# Mutating an antibody Fv against a Streptomyces acyl carrier protein

Target, an acyl carrier protein from Streptomyces: MNSNLIRILHTGLNVTQESLQPDATLADLGFDSLALVELSMLLKEQAQIDISDTDLHQAGTLGAINGLVEQKLAEQ

Starting Fv: VH: EVQLVESGGGLVQPGGSLRLSCAASGFTLSLYYMHWVRQAPGKGLEWVASIYSYRNNTSYADSVKGRFTISADTSKNTAYLQMNSLRAEDTAVYYCARETVLWDSSGSYASFVFAYWGQGTLVTVSS VL: DIQMTQSPSSLSASVGDRVTITCRASQSISNFLAWYQQKPGKAPKLLIYSASSLQSGVPSRFSGSRSGTDFTLTISSLQPEDFATYYCQQLYDTPYTFGQGTKVEIK

Predicted complex (target, then binder):
């Protein structure tokens, strides 16, 4: 998985190391809608990756979110 | 390449103060937890403090709480350890380290560890 | 605070020996344990992370294992460059405590 995404989740959003698995759901990560807005903001500010909180919600798992991140990086 | 360079060590009297610097290059310091770890001569390693300067989240070992302050200046890409009310037992080599994500062989499990260290700066507290 | 009890404090061994060093955590730390090698005058070097994962560039003769709160570093065939001091560190919660160290010396 992308190292900037994982660092942002753990360091920036206090996601536990144990929860950082590809099949982890948003509930497993402890994410509500506010956490997804914050993830979207941190991805933009720290990694220059522009993914909306709506797209993050629809992805539903960490693996799918990572897929969005990798797709955005490939488009740059 | 990631580099960390500590400076500011020296000889100081008990009760005195010193400020250590950890100059970072090859990465943006504010995006990572930075740590200070010390080692008294002939002794083991002791974690001292950490900072995530993007949010100013700090933690301290009990042995230094109230006397040491960890901080960072993002414009200089540098972390600091302000050491006040120094005691003989604070005599040590002080290392800074960057917290780093590493992956297991499957690439699915992440760990956050101290993979990058500076070479250290010696602080001697002696009368 | 989580205490890390490392043993032995020192050992003497010959080149080619199998060496085993242990750390016990005072509570569960899951697999959040690292092993470091340190030579005199140098910073610690990460060997093992997540209890059993080998850091890039570290020889395969080094391995780590976990059984509950007991963690083991093994060197399968000691080499001349392996004479050093070894530390475990728990990375579960602050303060991120280290074991007391194990000095591995030439017999």
């Amino acid at each position: 998985m992308n190292s900037n995404l994982i660092r942002i989740l753990h360091t920036g959003l206090n996601v536990t190391q144990e929860s950082l698995q590809p099949d982890a759901t948003l509930a497993d990560l402890g994410f509500d809608s506010l956490a997804l807005v914050e993830l979207s903001m941190l991805l933009k500010e720290q990694a220059q990756i522009d993914i909306s909180d709506t797209d993050l919600h629809q992805a539903g798992t960490l693996g799918a979110i990572n897929g969005l991140v990798e797709q955005k990086l490939a488009e740059q | 390449e990631v580099q960390l360079v500590e400076s500011g060590g020296g000889l100081v009297q008990p009760g005195g103060s010193l400020r250590l610097s950890c100059a970072a290059s090859g990465f943006t310091l504010s995006l990572y937890y930075m740590h200070w770890v010390r080692q008294a001569p002939g002794k083991g390693l002791e974690w001292v403090a950490s900072i995530y300067s993007y949010r100013n989240n700090t933690s301290y070992a009990d042995s230094v709480k109230g006397r040491f302050t960890i901080s960072a200046d993002t414009s200089k890409n540098t972390a600091y350890l302000q050491m006040n009310s120094l005691r003989a037992e604070d005599t040590a080599v002080y290392y800074c380290a960057r917290e780093t994500v590493l992956w297991d062989s499957s690439g699915s499990y992440a760990s956050f560890v101290f993979a990058y260290w500076g070479q250290g700066t010696l602080v001697t507290v002696s009368s | 605070d989580i205490q890390m009890t490392q043993s032995p404090s020192s050992l003497s061994a010959s080149v080619g020996d199998r060496v085993t060093i242990t750390c016990r955590a005072s509570q569960s730390i899951s697999n959040f344990l690292a092993w470091y090698q340190q030579k005199p005058g140098k910073a610690p070097k990460l060997l093992i992370y997540s209890a059993s994962s080998l850091q890039s560039g570290v020889p395969s003769r080094f391995s780590g294992s976990r059984s509950g709160t007991d963690f083991t570093l093994t060197i399968s065939s000691l080499q001349p460059e392996d004479f050093a001091t070894y530390y475990c560190q728990q990375l579960y919660d602050t303060p991120y405590t280290f074991g007391q160290g194990t000095k591995v010396e030439i017999k």

Residues are numbered sequentially along each chain, not by an antibody scheme. The target site comprised the N-terminal stretch from M1 to P22 and a helical patch at E38, L42, E45 and Q46. Heavy-chain CDR-H3 lay against target I6 and Q17, CDR-H1 against R7 and T11, and CDR-H2 against G12 and the helical patch. Light-chain CDR-L1 met target Q17 and E18. All structures and changes in binding were computed; none was measured.

## Trial 1: heavy-chain S108L + S111Y

In the starting design, the first parent, heavy-chain S108 grazed target M1 and L20 to P22, while S111 hydrogen-bonded to target Q17. The variant ranked about level with the parent and was not kept. L108 remained peripheral, Y111 lost the hydrogen bond, and heavy-chain R55 gained one to the target G12 backbone. Neither serine appeared essential.

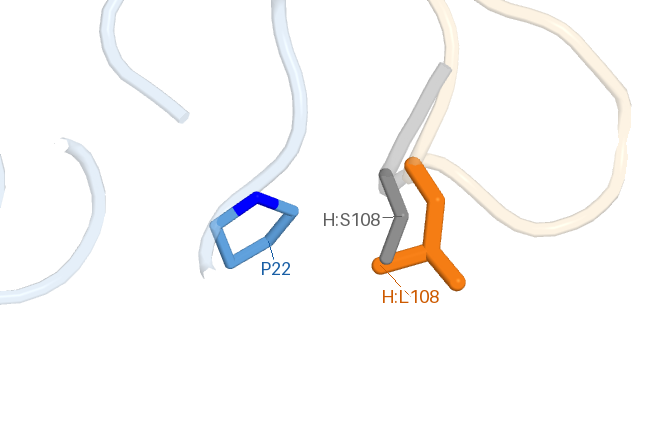
Heavy-chain S108L beside target P22, with the old side chain gray, the new one orange and the target blue. Here and below, any dashes link polar atoms that lie close in one sampled model; the discussion ignores those that don't recur across predictions.

## Trial 2: heavy-chain A110S + F112N

Heavy-chain A110 brushed target I6 and Q17. F112 packed against target I6, R7, H10, Q17 and L20, and its backbone hydrogen-bonded to Q17. The pair was predicted to diminish binding. No reliable pose emerged, but replacing a well-packed ring with a small polar amide was the likelier cause.

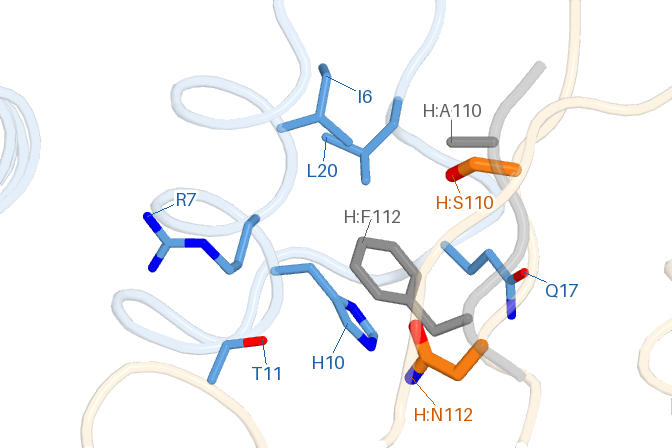
Heavy-chain A110S + F112N laid onto the parent's pose, with target I6, R7, H10, Q17 and L20.

## Trial 3: heavy-chain S111P + light-chain F32L

Heavy-chain S111 hydrogen-bonded to target Q17, and light-chain F32 rested on target Q17 and E18. This variant ranked far lower. It could not be placed on the target with confidence, so neither a proline-distorted loop nor the missing ring could be singled out.

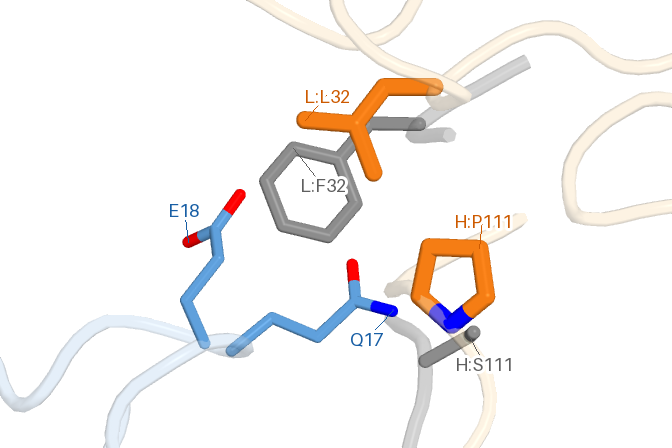
Heavy-chain S111P + light-chain F32L near target Q17 and E18.

## Trial 4: heavy-chain L31I + R55K

Heavy-chain L31 lay against target R7 and Q46, with a backbone hydrogen bond to R7. R55 only skimmed target G12, E38 and L42. The variant was predicted to bind better and became the parent. I31 kept the same contacts, whereas K55 formed a salt bridge with target E38 and a hydrogen bond to the G12 backbone. The compact amine probably fitted there better than arginine's broad tip, although neither mutation was tested alone.

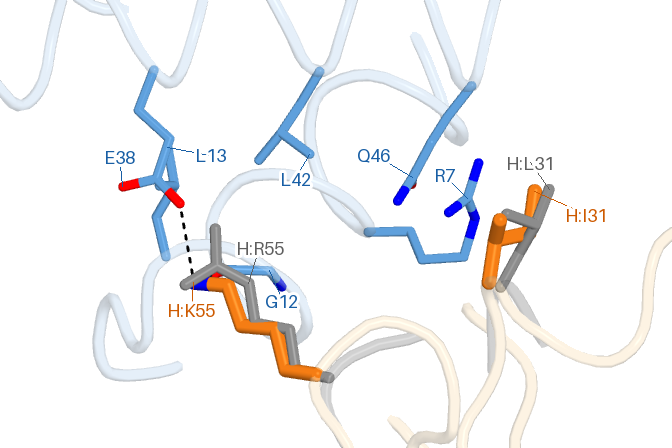
Heavy-chain L31I + R55K with target R7, G12, E38, L42 and Q46.

## Trial 5: heavy-chain A110P + light-chain L91N

Heavy-chain A110 scarcely reached target I6 and Q17, and light-chain L91 had no consistent contact. By the model, the variant was far more likely to bind, and it became the parent. P110 settled against target I6 and L20, while N91 made a backbone hydrogen bond to target Q17. Heavy-chain V101 shifted from target R7 to S3. Proline may have both covered a hydrophobic patch and stiffened CDR-H3, but its share of the gain was unresolved.

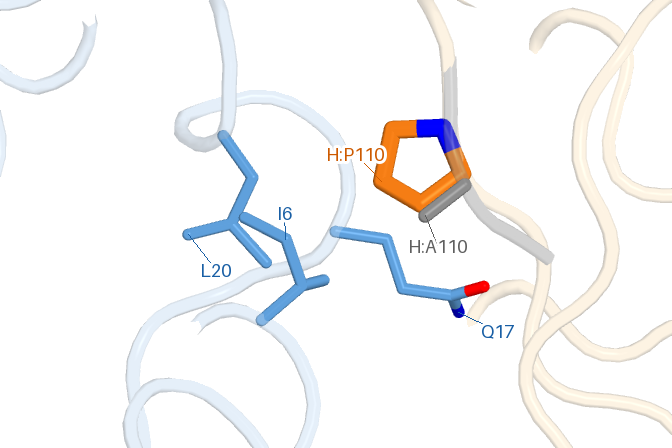
Heavy-chain A110P with target I6, Q17 and L20.

## Trial 6: heavy-chain I31D + light-chain F32L

Heavy-chain I31 packed against target R7 and Q46, and light-chain F32 against target Q17 and E18. The result ranked lower than the parent. D31 kept its backbone hydrogen bond to R7 but lost the packing there, gaining no salt bridge. L32 lost E18, and heavy-chain F112 lost its hydrogen bond to Q17. Both positions may have depended on covering the target's long side chains.

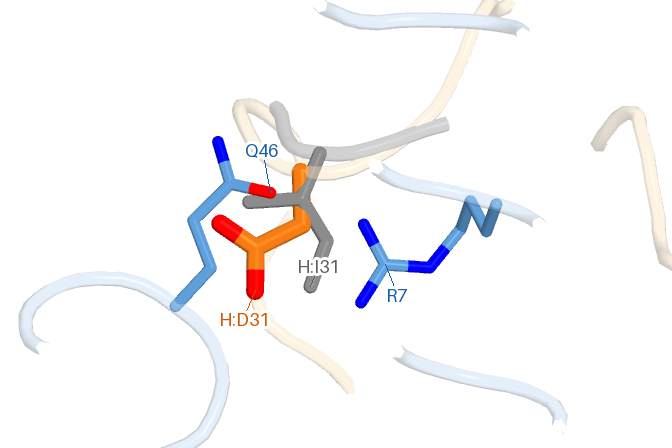
Heavy-chain I31D beside target R7 and Q46.

## Trial 7: heavy-chain Y54M + S108I

Heavy-chain Y54 leaned on target L42 and Q46 and hydrogen-bonded to E45, while S108 made only glancing contacts. The variant was predicted to bind worse. I108 reached target P22, but M54 hardly engaged the helix. Losing tyrosine's ring and hydroxyl probably outweighed the added packing.

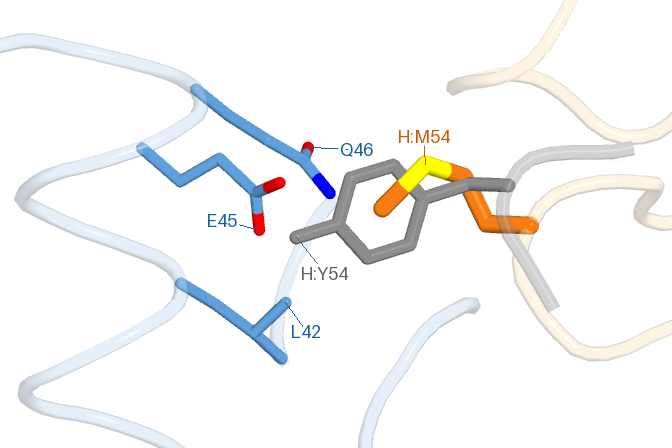
Heavy-chain Y54M with target L42, E45 and Q46.

## Trial 8: heavy-chain W103V + P110V

Heavy-chain W103 covered target M1 and I6 and hydrogen-bonded to S3; P110 sat on target I6 and L20. Predicted binding was essentially unchanged, and the parent stayed. V103 merely grazed M1, while V110 packed against target I6, Q17 and L20. Heavy-chain V101 picked up target I6 and R7 as F112 lost them, so repacking may have offset the missing indole.

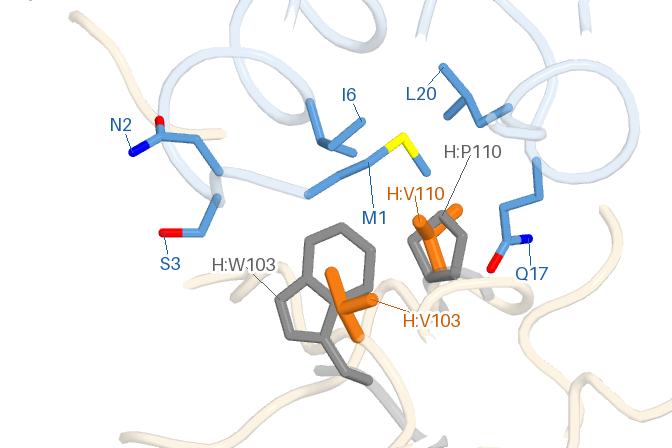
Heavy-chain W103V + P110V with target M1, S3, I6, Q17 and L20.

## Trial 9: light-chain F32M

Light-chain F32 lay across target Q17 and E18. This single mutation was predicted to diminish binding sharply. M32 still touched both residues, so its contacts did not explain the drop, although some CDR-H3 packing shifted around target S3 and R7. A flat, rigid ring may have supported this region better than a flexible chain.

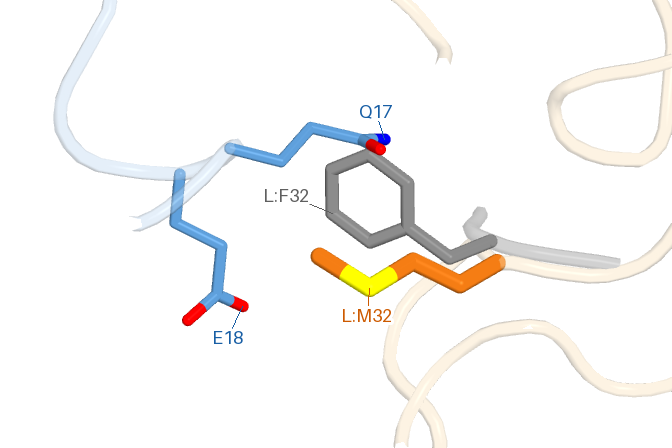
Light-chain F32M beside target Q17 and E18.

## Trial 10: heavy-chain Y54N + light-chain F32H

Heavy-chain Y54 engaged target L42, E45 and Q46, and light-chain F32 covered target Q17 and E18. The model rated the variant less likely to bind. H32 hydrogen-bonded to Q17 and E18 but packed only against Q17, while N54 retained just a faint contact with Q46. As with methionine, losing hold of the helix was a plausible cost, though histidine could also have contributed.

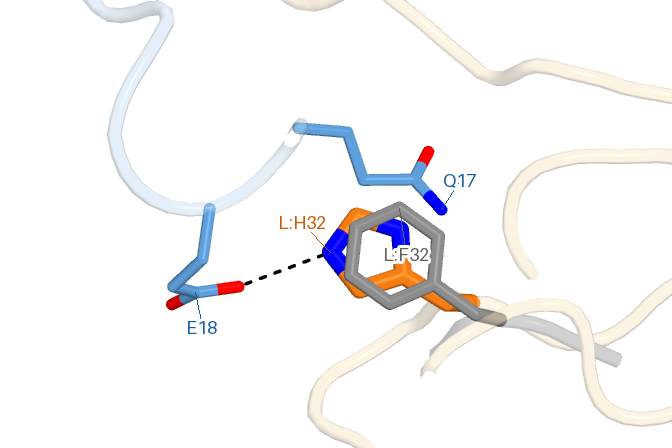
Light-chain F32H with target Q17 and E18.

## Trial 11: light-chain S30H

In the parent, light-chain S30 only brushed target E18. The mutant ranked lower. H30 engaged E18 no more closely, and heavy-chain W103 lost its contacts with target S3 and I6. The larger side chain may have nudged the pose, but nothing local explained the result.

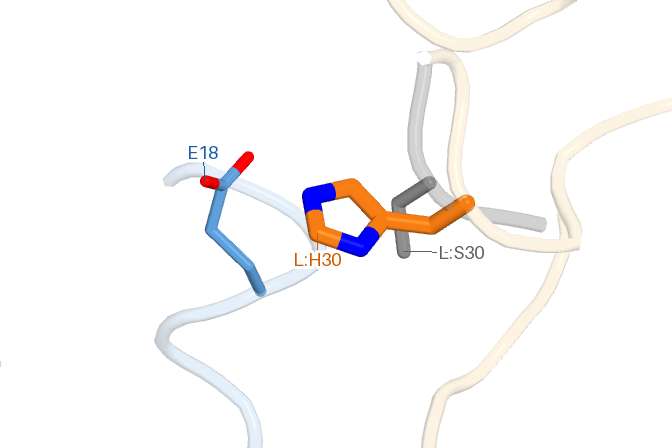
Light-chain S30H near target E18.

## Trial 12: heavy-chain Y32V + light-chain N91D

Heavy-chain Y32 rested against target R7, and light-chain N91 made a backbone hydrogen bond to target Q17. The variant was predicted to bind far worse. V32 fell almost out of reach of R7, while D91 kept the backbone bond. The loss of an aromatic face beside arginine, a new negative charge near target E18, or both could have been responsible.

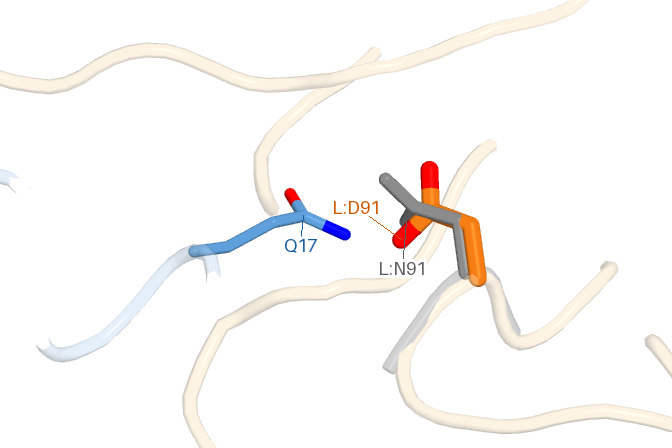
Light-chain N91D beside target Q17.

## Trial 13: heavy-chain F112L + light-chain N91Q

Heavy-chain F112 nestled among target I6, R7, H10 and Q17, and both it and light-chain N91 made backbone hydrogen bonds to Q17. Binding became less likely, by the model. Those bonds survived, but L112 no longer reached I6 or R7, which heavy-chain V101 now touched. Leucine probably underfilled the site, though an effect of Q91 could not be excluded.

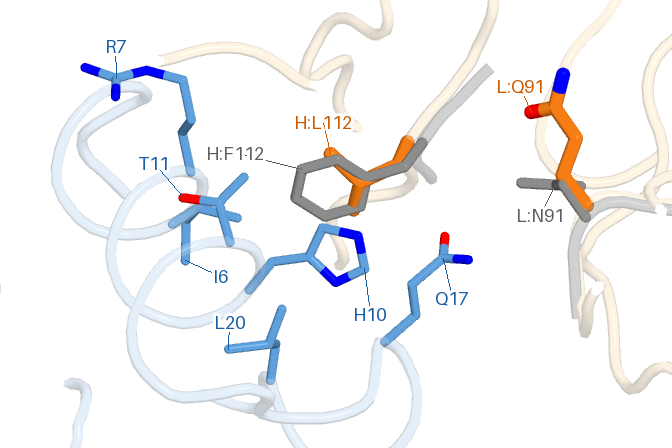
Heavy-chain F112L + light-chain N91Q with target I6, R7, H10 and Q17.

## Trial 14: heavy-chain W103F

Heavy-chain W103 lay on target M1 and I6 and hydrogen-bonded to S3. The mutation was predicted to boost binding, giving a new parent. F103 gave up the hydrogen bond but packed along target M1, N2, S3 and I6, and heavy-chain Y109 gained target P22. A closer fit to the N-terminus apparently mattered more than the polar contact.

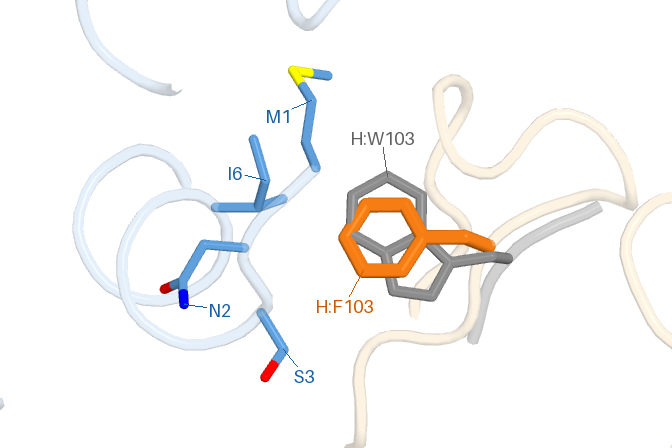
Heavy-chain W103F with target M1, N2, S3 and I6.

## Trial 15: heavy-chain P110L + light-chain F32Q

Heavy-chain P110 covered target I6 and L20, and light-chain F32 covered target Q17 and E18. The variant ranked far lower than the parent. Its pose was too uncertain to interpret. Ring loss was a reasonable suspect given F32M, though leucine might also have been too long where valine had been tolerated.

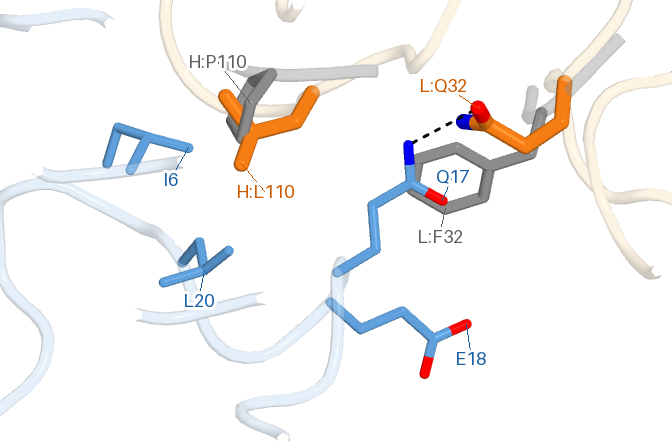
Heavy-chain P110L + light-chain F32Q with target I6, Q17, E18 and L20.

## Trial 16: heavy-chain Y54T + F103W

Heavy-chain Y54 packed against target L42 and hydrogen-bonded to E45, while F103 lined the target's N-terminus. Predicted binding was far worse. T54 only skimmed the helix, W103 resumed its earlier contacts, and heavy-chain G107, S108 and Y109 lost contacts with target M1 or P22. Undoing W103F probably compounded the loss of the tyrosine.

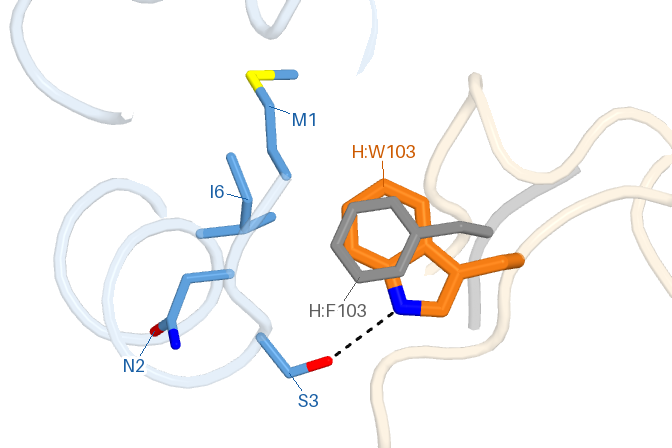
Heavy-chain F103W with target M1, N2, S3 and I6.

## Trial 17: heavy-chain S111D

In this parent, heavy-chain S111 made only slight contact with target Q17. The mutant ranked about the same and was not kept. D111 stayed equally marginal, light-chain N91 lost a hydrogen bond to Q17, and heavy-chain F112 traded target R7 for L20. The side chain at 111 seemed to contribute little.

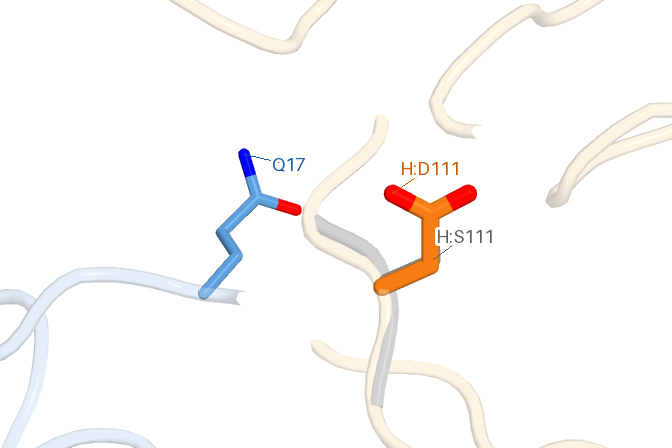
Heavy-chain S111D near target Q17.

## The final design and what the target wants

The best design came from trial 14 and ranked far higher than the start, with a confidently predicted interface. It carried heavy-chain L31I + R55K + W103F + A110P and light-chain L91N.

Final Fv: VH: EVQLVESGGGLVQPGGSLRLSCAASGFTLSIYYMHWVRQAPGKGLEWVASIYSYKNNTSYADSVKGRFTISADTSKNTAYLQMNSLRAEDTAVYYCARETVLFDSSGSYPSFVFAYWGQGTLVTVSS VL: DIQMTQSPSSLSASVGDRVTITCRASQSISNFLAWYQQKPGKAPKLLIYSASSLQSGVPSRFSGSRSGTDFTLTISSLQPEDFATYYCQQNYDTPYTFGQGTKVEIK

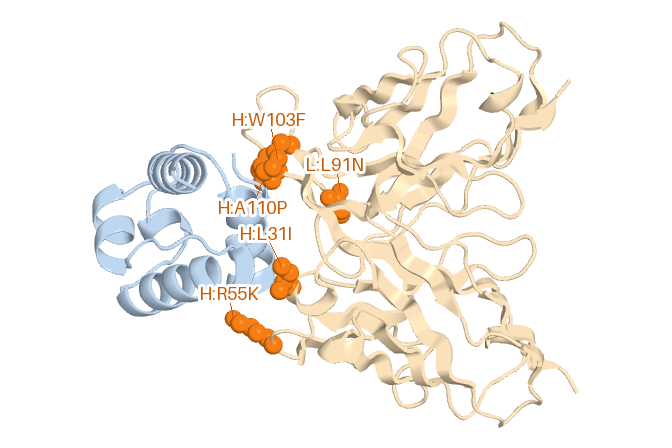
The final complex, with the target pale blue, the binder pale orange and side chains that differ from the start as orange spheres.

The predictions favored a hydrophobic CDR-H3 gathered around target I6: heavy-chain F103 along the N-terminus, P110 toward L20, and F112 among R7, H10 and Q17. At target Q17 and E18, they favored the ring of light-chain F32 and neutral N91. They also favored heavy-chain I31 and Y32 against target R7, Y54 against target L42 and E45, and positively charged K55 beside target E38. Of these preferences, only heavy-chain F103 and light-chain F32 were isolated by single mutations.

The changes to avoid, by the model, were replacing light-chain F32 and putting histidine at light-chain 30. Paired mutations also argued against removing the rings at heavy-chain 32, 54 and 112, and against aspartate at heavy-chain 31 or light-chain 91. Heavy-chain 111 tolerated tyrosine and aspartate without benefit. Even over polar target residues, the predictions generally favored a well-fitted aromatic ring.